The binder covered a mostly helical stretch of Dps, the DNA starvation/stationary phase protection protein from Rhodobacterales. On this surface, alanine, proline and other nonpolar side chains lie beside a cluster of polar and charged ones.

Target sequence: MTYASRLDLDTALRAAVLPILQSRLSDTLDLQAQVKQAHWNLRGPAFIALHDLFDRIAADIALAADDTAERIVALGGYADGRPFRTARDTSLPGWPERVQAQGAVLDALAASISAHGRGLRDAIDSTTQIGDAGTADLFTGQSRQTDKQLWLVEAHLSGMKAE

Starting minibinder, 84 residues: SDRPLVVLAEYQLRQGKFKGKSPEEVEEILVELVREVRDNAKYLDGDPPPPSPSDTSDARAFARALLKRLARKKNFDELEKFLR

A model of the two together, with the target as the first chain:
């Protein structure tokens, strides 16, 4: 049974924001899976540091996915986190098959984190223009988190190149 | 009232949803976008009514208007050819 919400955001506004939120949810879930692939399969001289870093990053991304999905539902939408939907709709680069070497794992992960960060900035701009400051604020927080994650990953690449 | 749909279509453009698509494919993407937003709006007010033929033709007319608006932006010369 469906009930009208006491939420005071306009229905036309919510209807337009929901596809943006769903787009970000799909990319966030794909990124989480890619970080777990990196976490499980990484080999290299910084193994234990990166193994732990990737585990922490994946956990933070899982919380971001939950926040995004719950914003969808709070706005009256349906959050679709099924792996089939995520695989169909993700805008992230595909994770390379069988990658394990530290440099290649870091490069692949930096590419996907960077793509996610660009998507978040586009989503901030769009939700601001639509007039949903709450969703724009949610994405703004996720954008800062994503920028920090990119920095932590890329710092390991910079150290490698210094040789 | 159509401003949020324009913003959403521009978002999809920036996300690369139209990359490598023919103008006919972009029109279909925009038709589905318009339908999704309208269905969301109806669902948010209660159970959505079943689709009608006027809902479909109205969505396509609006999608063509969106397509023309997007085609005036850079990188969409192929879309202008489609709309002529």
């Amino acid at each position: 049974m469906t009930y009208a919400s006491r939420l005071d955001l306009d229905t036309a506004l919510r209807a337009a924001v929901l596809p943006i939120l769903q787009s970000r949810l799909s990319d966030t879930l794909d990124l989480q899976a890619q970080v777990k692939q990196a976490h499980w399969n990484l080999r290299g001289p910084a193994f234990i540091a990166l193994h732990d870093l990737f585990d922490r990053i994946a956990a933070d991304i899982a919380l971001a996915a939950d926040d995004t999905a719950e914003r969808i539902v709070a706005l009256g939408g349906y959050a679709d986190g099924r792996p089939f939907r995520t695989a169909r709709d993700t805008s992230l680069p595909g994770w390379p098959e069988r990658v394990q070497a530290q440099g290649a794992v870091l490069d692949a992960l930096a590419a996907s984190i960077s793509a996610h960060g660009r998507g978040l900035r586009d989503a901030i701009d769009s939700t601001t223009q639509i007039g949903d400051a709450g969703t724009a604020d949610l994405f703004t927080g996720q954008s800062r988190q994503t920028d920090k994650q990119l920095w932590l990953v890329e710092a390991h690449l910079s150290g490698m190149k210094a040789e | 009232s159509d401003r949020p749909l324009v913003v959403l279509a521009e978002y999809q453009l920036r996300q690369g949803k139209f990359k490598g698509k023919s103008p006919e494919e972009v029109e279909e993407i925009l038709v589905e976008l318009v339908r999704e937003v309208r269905d969301n709006a109806k669902y948010l007010d209660g159970d959505p009514p079943p689709p009608s033929p006027s809902d479909t033709s109205d969505a396509r007319a609006f999608a063509r208007a969106l397509l023309k608006r997007l085609a005036r932006k850079k990188n969409f010369d192929e879309l202008e050819k489609f709309l002529r």

The binder's first helix lay across target P19, I20 and the region from D122 to I130, while its second ran past target A15 toward the loop at G76. A script chose the swaps, always making them on the best design so far, the parent. Every structure and binding outcome here was computed, and none was measured.

## Design 1: N40V, Y43F, G46A

N40V and Y43F in the second helix, with G46A in the following loop, were predicted to be tolerated, and the parent stayed. Binder N40 had hydrogen bonded to the backbone of target A15 and touched L18. Valine, with no polar group, kept only the packing against A15. Positions 43 and 46 gave up marginal contacts, so none of these interactions seemed essential here.

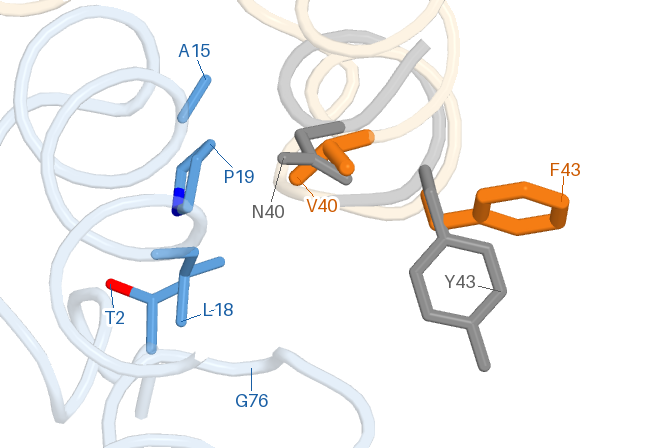
N40V and Y43F near target A15, L18 and G76, with old side chains in gray, new ones in orange and target residues in blue. Only one of the repeated predictions is pictured each time, with dashes for its possible hydrogen bonds; the text counts only contacts that most of the models share.

## Design 2: R14H, Q15R

Swapping in R14H and Q15R on the first helix was predicted to impair binding. Binder R14 had formed salt bridges with target D122 and D125, whereas the shorter, usually neutral histidine only grazed D122. Arginine at 15 found target D27, but it gave up glutamine's hydrogen bonds to R24 and D122 and brought positive charge near R24. Either change could explain the setback.

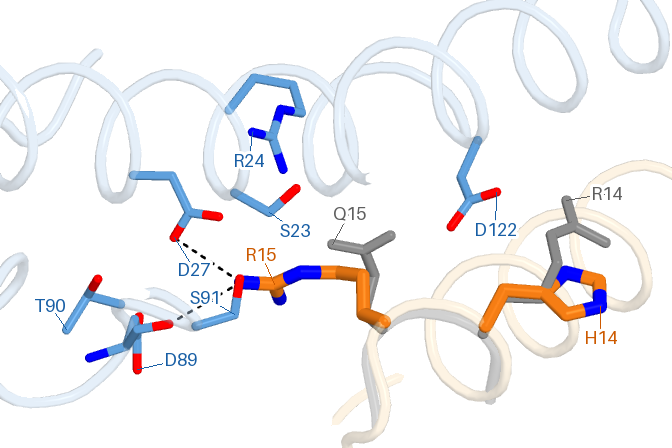
Q15R and R14H near target R24, D27 and D122.

## Design 3: Q12F, L44I

Q12F in the first helix and L44I in the second were predicted to improve binding, making this the new parent. Glutamine had made no lasting contact, but phenylalanine settled against target P19 and S23. Isoleucine kept leucine's partners, target T11, R14, A15 and G76, and neighboring binder D45 gained a hydrogen bond to T11. An aromatic ring against proline is a plausible source of the gain, though neither swap was tested alone.

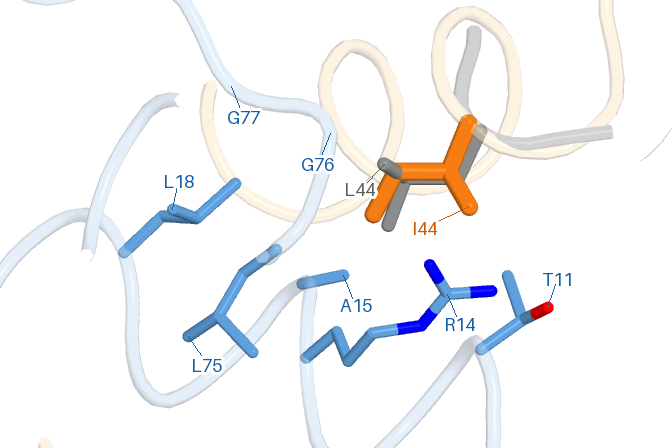
L44I beside target T11, R14, A15 and G76.

## Design 4: R3F, L33H

The pairing of R3F, near the start of the first helix, with L33H in the second was predicted to be damaging. Phenylalanine rested on target Q129, which arginine had only brushed, while histidine lost leucine's faint touch on P19. Binder D45 also let go of target T11. With new contacts appearing elsewhere too, the cause was unclear.

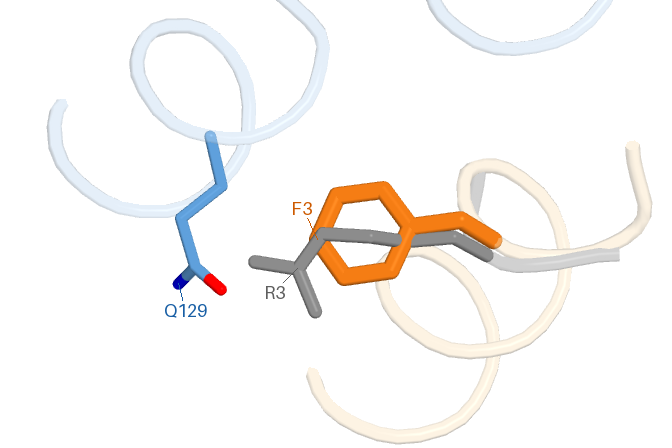
R3F next to target Q129.

## Design 5: L8F, K17L

L8F in the first helix and K17L in the loop after it were predicted to destabilize the complex severely. No reliable binding arrangement emerged, so there were no new contacts to read. Binder L8 had sat against target P19 and I20, while K17 had scarcely reached D89. A rigid ring may have been too bulky for leucine's place.

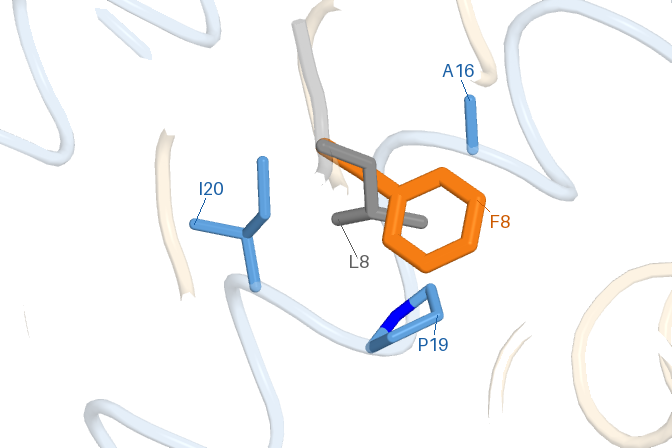
L8F with target A16, P19 and I20.

## Design 6: L8A, Y11F, E36F

With L8A and Y11F in the first helix and E36F in the second, binding was predicted to be greatly impaired. Alanine was too short to maintain the packing on target P19 and I20. Phenylalanine at 11 kept tyrosine's packing but, lacking the hydroxyl, lost its hydrogen bonds to target S23 and R24. F36 spread from target P19 onto A15 and L18, where binder N40 lost its hold and may have been crowded out.

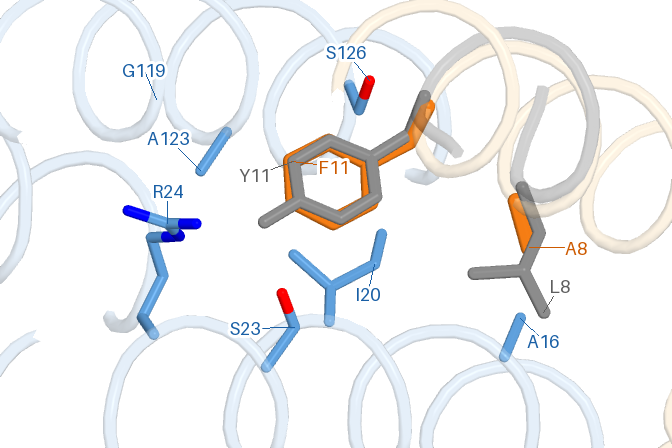
Y11F and L8A among target A16, I20, S23 and R24.

## Design 7: L8W, L33W, E36I

L8W in the first helix, plus L33W and E36I in the second, was predicted to be highly damaging. The model could not place this binder with confidence. All three original residues had lain on or near target P19, so two tryptophans may have overfilled the space around it.

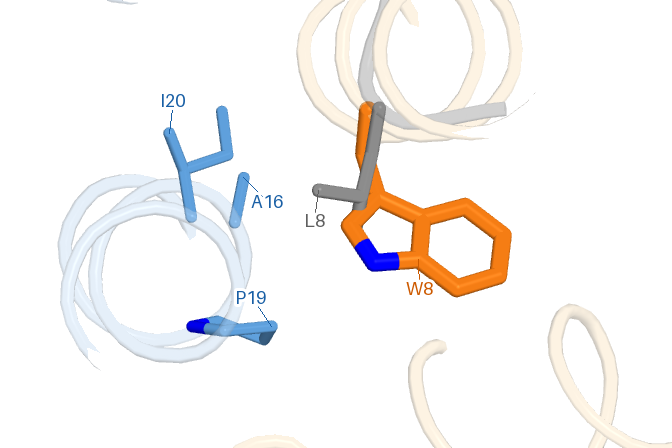
L8W with target A16, P19 and I20.

## Design 8: R3K, L8Q, K17R

The first-helix swaps R3K and L8Q, joined by K17R in the loop, were predicted to impair binding sharply. Glutamine hydrogen bonded to the backbone of target A16 but left P19 and I20, and binder V37 and N40 loosened their grip on A15. Positions 3 and 17 had little contact before or after. A polar amide was probably a poor substitute for leucine on this nonpolar patch.

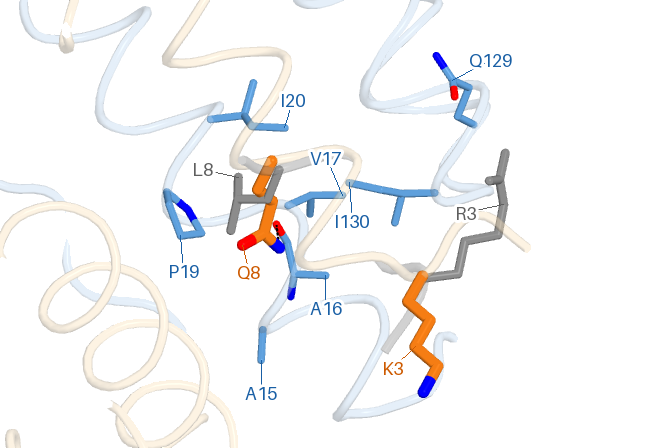
L8Q and R3K near target A16, P19, I20 and Q129.

## Design 9: R3K, Y11R

Combining R3K with Y11R, both in the first helix, was predicted to destabilize the complex. Tyrosine had nestled among target I20, S23, D122, A123 and S126. Arginine made a salt bridge with D122 but kept little of that packing and approached the like-charged R24. Binder L8 and F12 also came off target P19. These losses apparently outweighed both the salt bridge and K3's new hydrogen bond to the backbone of target Q129.

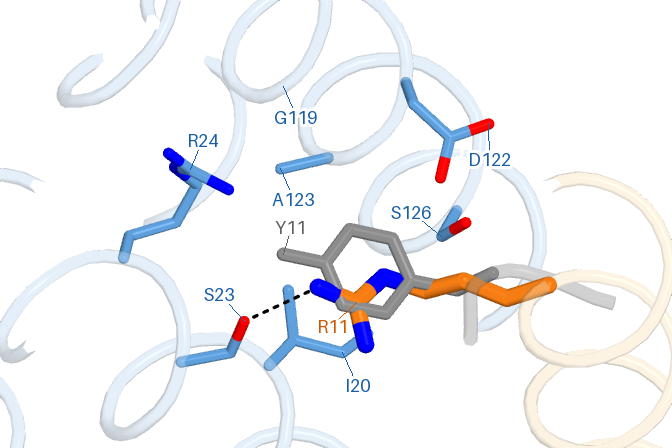
Y11R among target I20, S23, R24 and D122.

## Design 10: P4L, E10K, K73N

P4L and E10K in the first helix, along with K73N in a later loop, were predicted to be advantageous, and this design became the parent. Proline had only skimmed the target, whereas leucine reached the nonpolar A12, A16 and I130. Binder L8 gained contact with target A16, and Y43 with G77 and Y78. Positions 10 and 73 made no lasting target contact, so leucine is the likeliest contributor, though indirect effects remain possible.

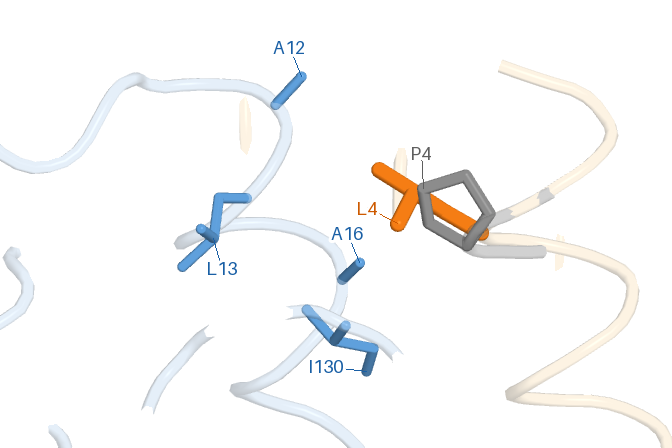
P4L near target A12, A16 and I130.

## Design 11: V6Y, P23K, D45E

V6Y in the first helix, with P23K and D45E in the second, was predicted to leave binding about the same, so the parent was kept. Positions 6 and 23 stayed clear of the target. The longer glutamate at 45 traded a hydrogen bond with target T11 for packing against it, suggesting that this bond was dispensable.

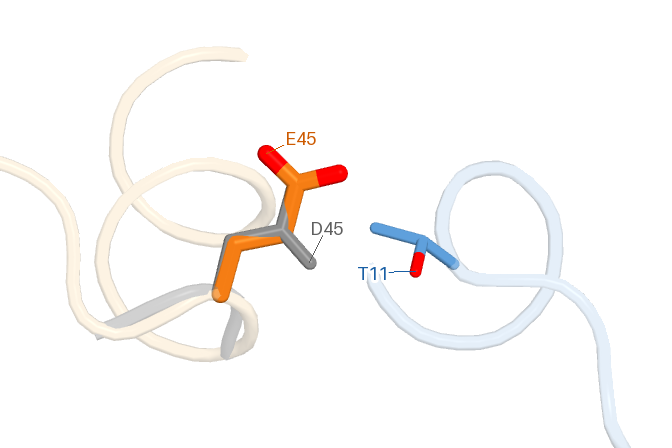
D45E beside target T11.

## Design 12: K10L, F12Y, L33Y

Introducing K10L and F12Y in the first helix and L33Y in the second was predicted to be very damaging. Where phenylalanine had leaned on target P19 and S23, tyrosine only grazed P19, perhaps because its hydroxyl was hard to accommodate. Y33 lost a slight touch on P19, and position 10 remained out of contact. These modest changes did not fully explain so large a drop.

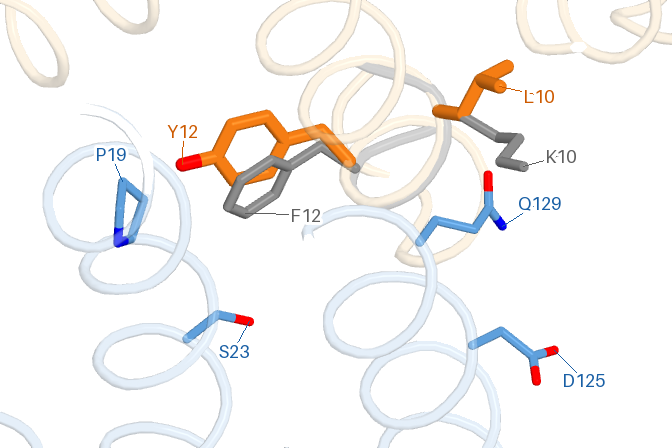
F12Y and K10L with target P19, S23, D125 and Q129.

## Design 13: Y11H, V37I, A41L

Y11H in the first helix, together with V37I and A41L in the second, was predicted to destabilize the complex strongly. Histidine kept much of tyrosine's packing, but hydrogen bonded to target S126 instead of S23 and R24. L41 pressed on target T11, A12 and A15, while I37 sat more loosely on A15 than valine had. The smaller ring may have fitted less well, or the added bulk may have shifted the second helix.

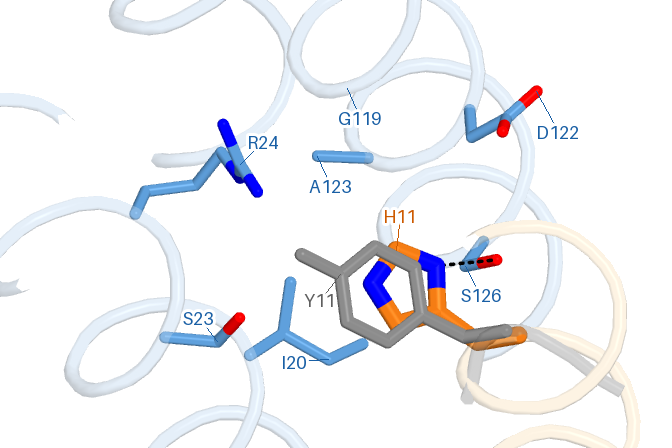
Y11H among target I20, S23, R24, D122 and S126.

## Design 14: L8V, Y11F, D45E

L8V and Y11F in the first helix and D45E in the second were predicted to be tolerated, leaving the parent in place. Valine held target A16 but no longer reached P19 or I20. F11 preserved the ring's packing without the hydrogen bonds, and E45 again lay against target T11. Tyrosine's hydroxyl therefore looked optional, which points toward L8A or E36F as the trouble in design 6. Binder L4, absent then, may also have cushioned the smaller side chain at 8.

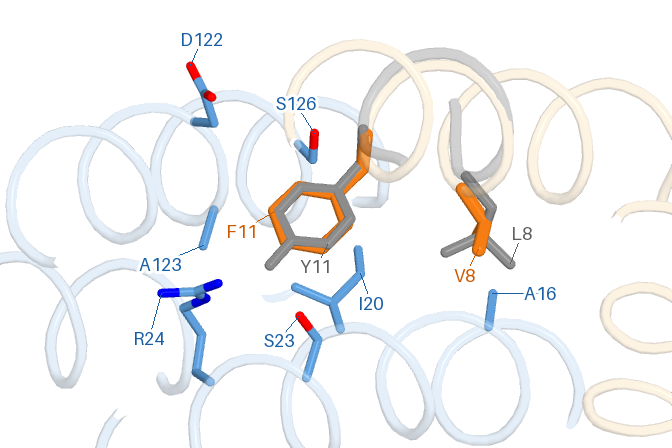
Y11F and L8V near target A16, I20, S23 and R24.

## Design 15: K17Q, I44V, D45F

K17Q in the loop, with I44V and D45F at the end of the second helix, was predicted to impair binding heavily. Isoleucine had fitted against target T11, R14, A15, L18 and G76, and valine held none of them. F45 lost the hydrogen bond to T11, and binder Y43 left target G76 and Y78, while position 17 remained marginal. This end of the helix seemed to have come loose, whether from the smaller valine or its bulky new neighbor.

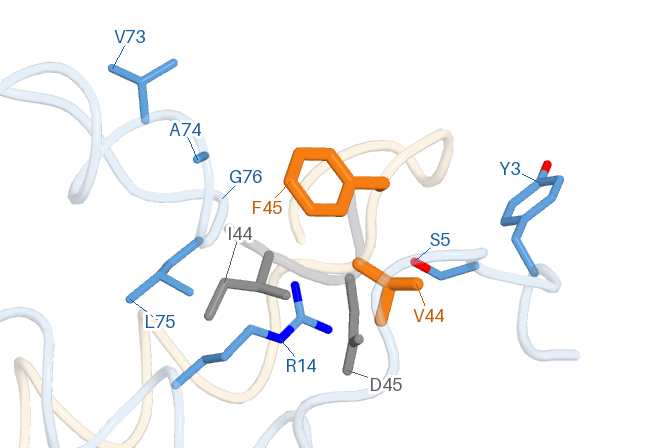
I44V and D45F near target S5, R14, L75 and G76.

## What the target wants

Design 10 was the best overall, carrying P4L, E10K, Q12F, L44I and K73N. It was predicted to bind far better than the start, with a confidently modelled interface.

Final sequence: SDRLLVVLAKYFLRQGKFKGKSPEEVEEILVELVREVRDNAKYIDGDPPPPSPSDTSDARAFARALLKRLARNKNFDELEKFLR

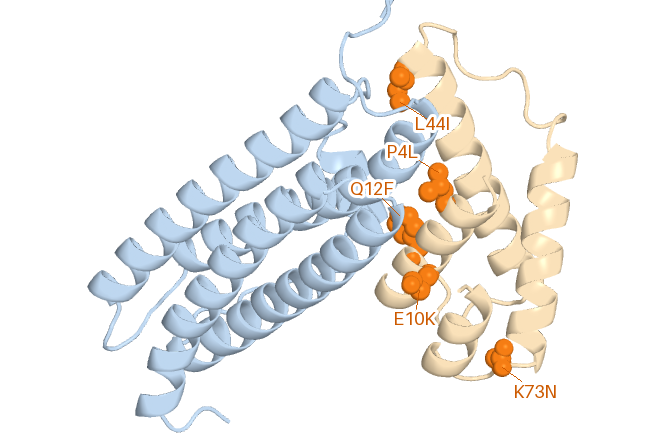
The final complex, with the target in pale blue, the binder in pale orange and side chains that differ from the start as orange spheres.

The predictions favor a nonpolar face on the binder's first helix: leucine at 4 against target A12, A16 and I130, valine at 7 beside I130, and phenylalanine at 12 on P19. Position 8 suits a medium aliphatic residue, leucine or valine, and position 11 a six-membered aromatic ring, tyrosine or phenylalanine. Along the polar edge, they favor keeping binder R14 near the target's aspartates and a neutral Q15 beside target R24. On the second helix, isoleucine or leucine at 44 covers the site between target T11, A15 and G76, with aspartate or glutamate next door at 45.

The predictions argue against aromatic, tiny or polar residues at 8, arginine or histidine at 11, positive charge near target R24, tyrosine at 12, and valine at 44 paired with phenylalanine at 45. Every design that changed binder K17 or L33 also fared worse, so both deserve caution despite their faint contacts. Since swaps always came in groups, each of these preferences is an inference.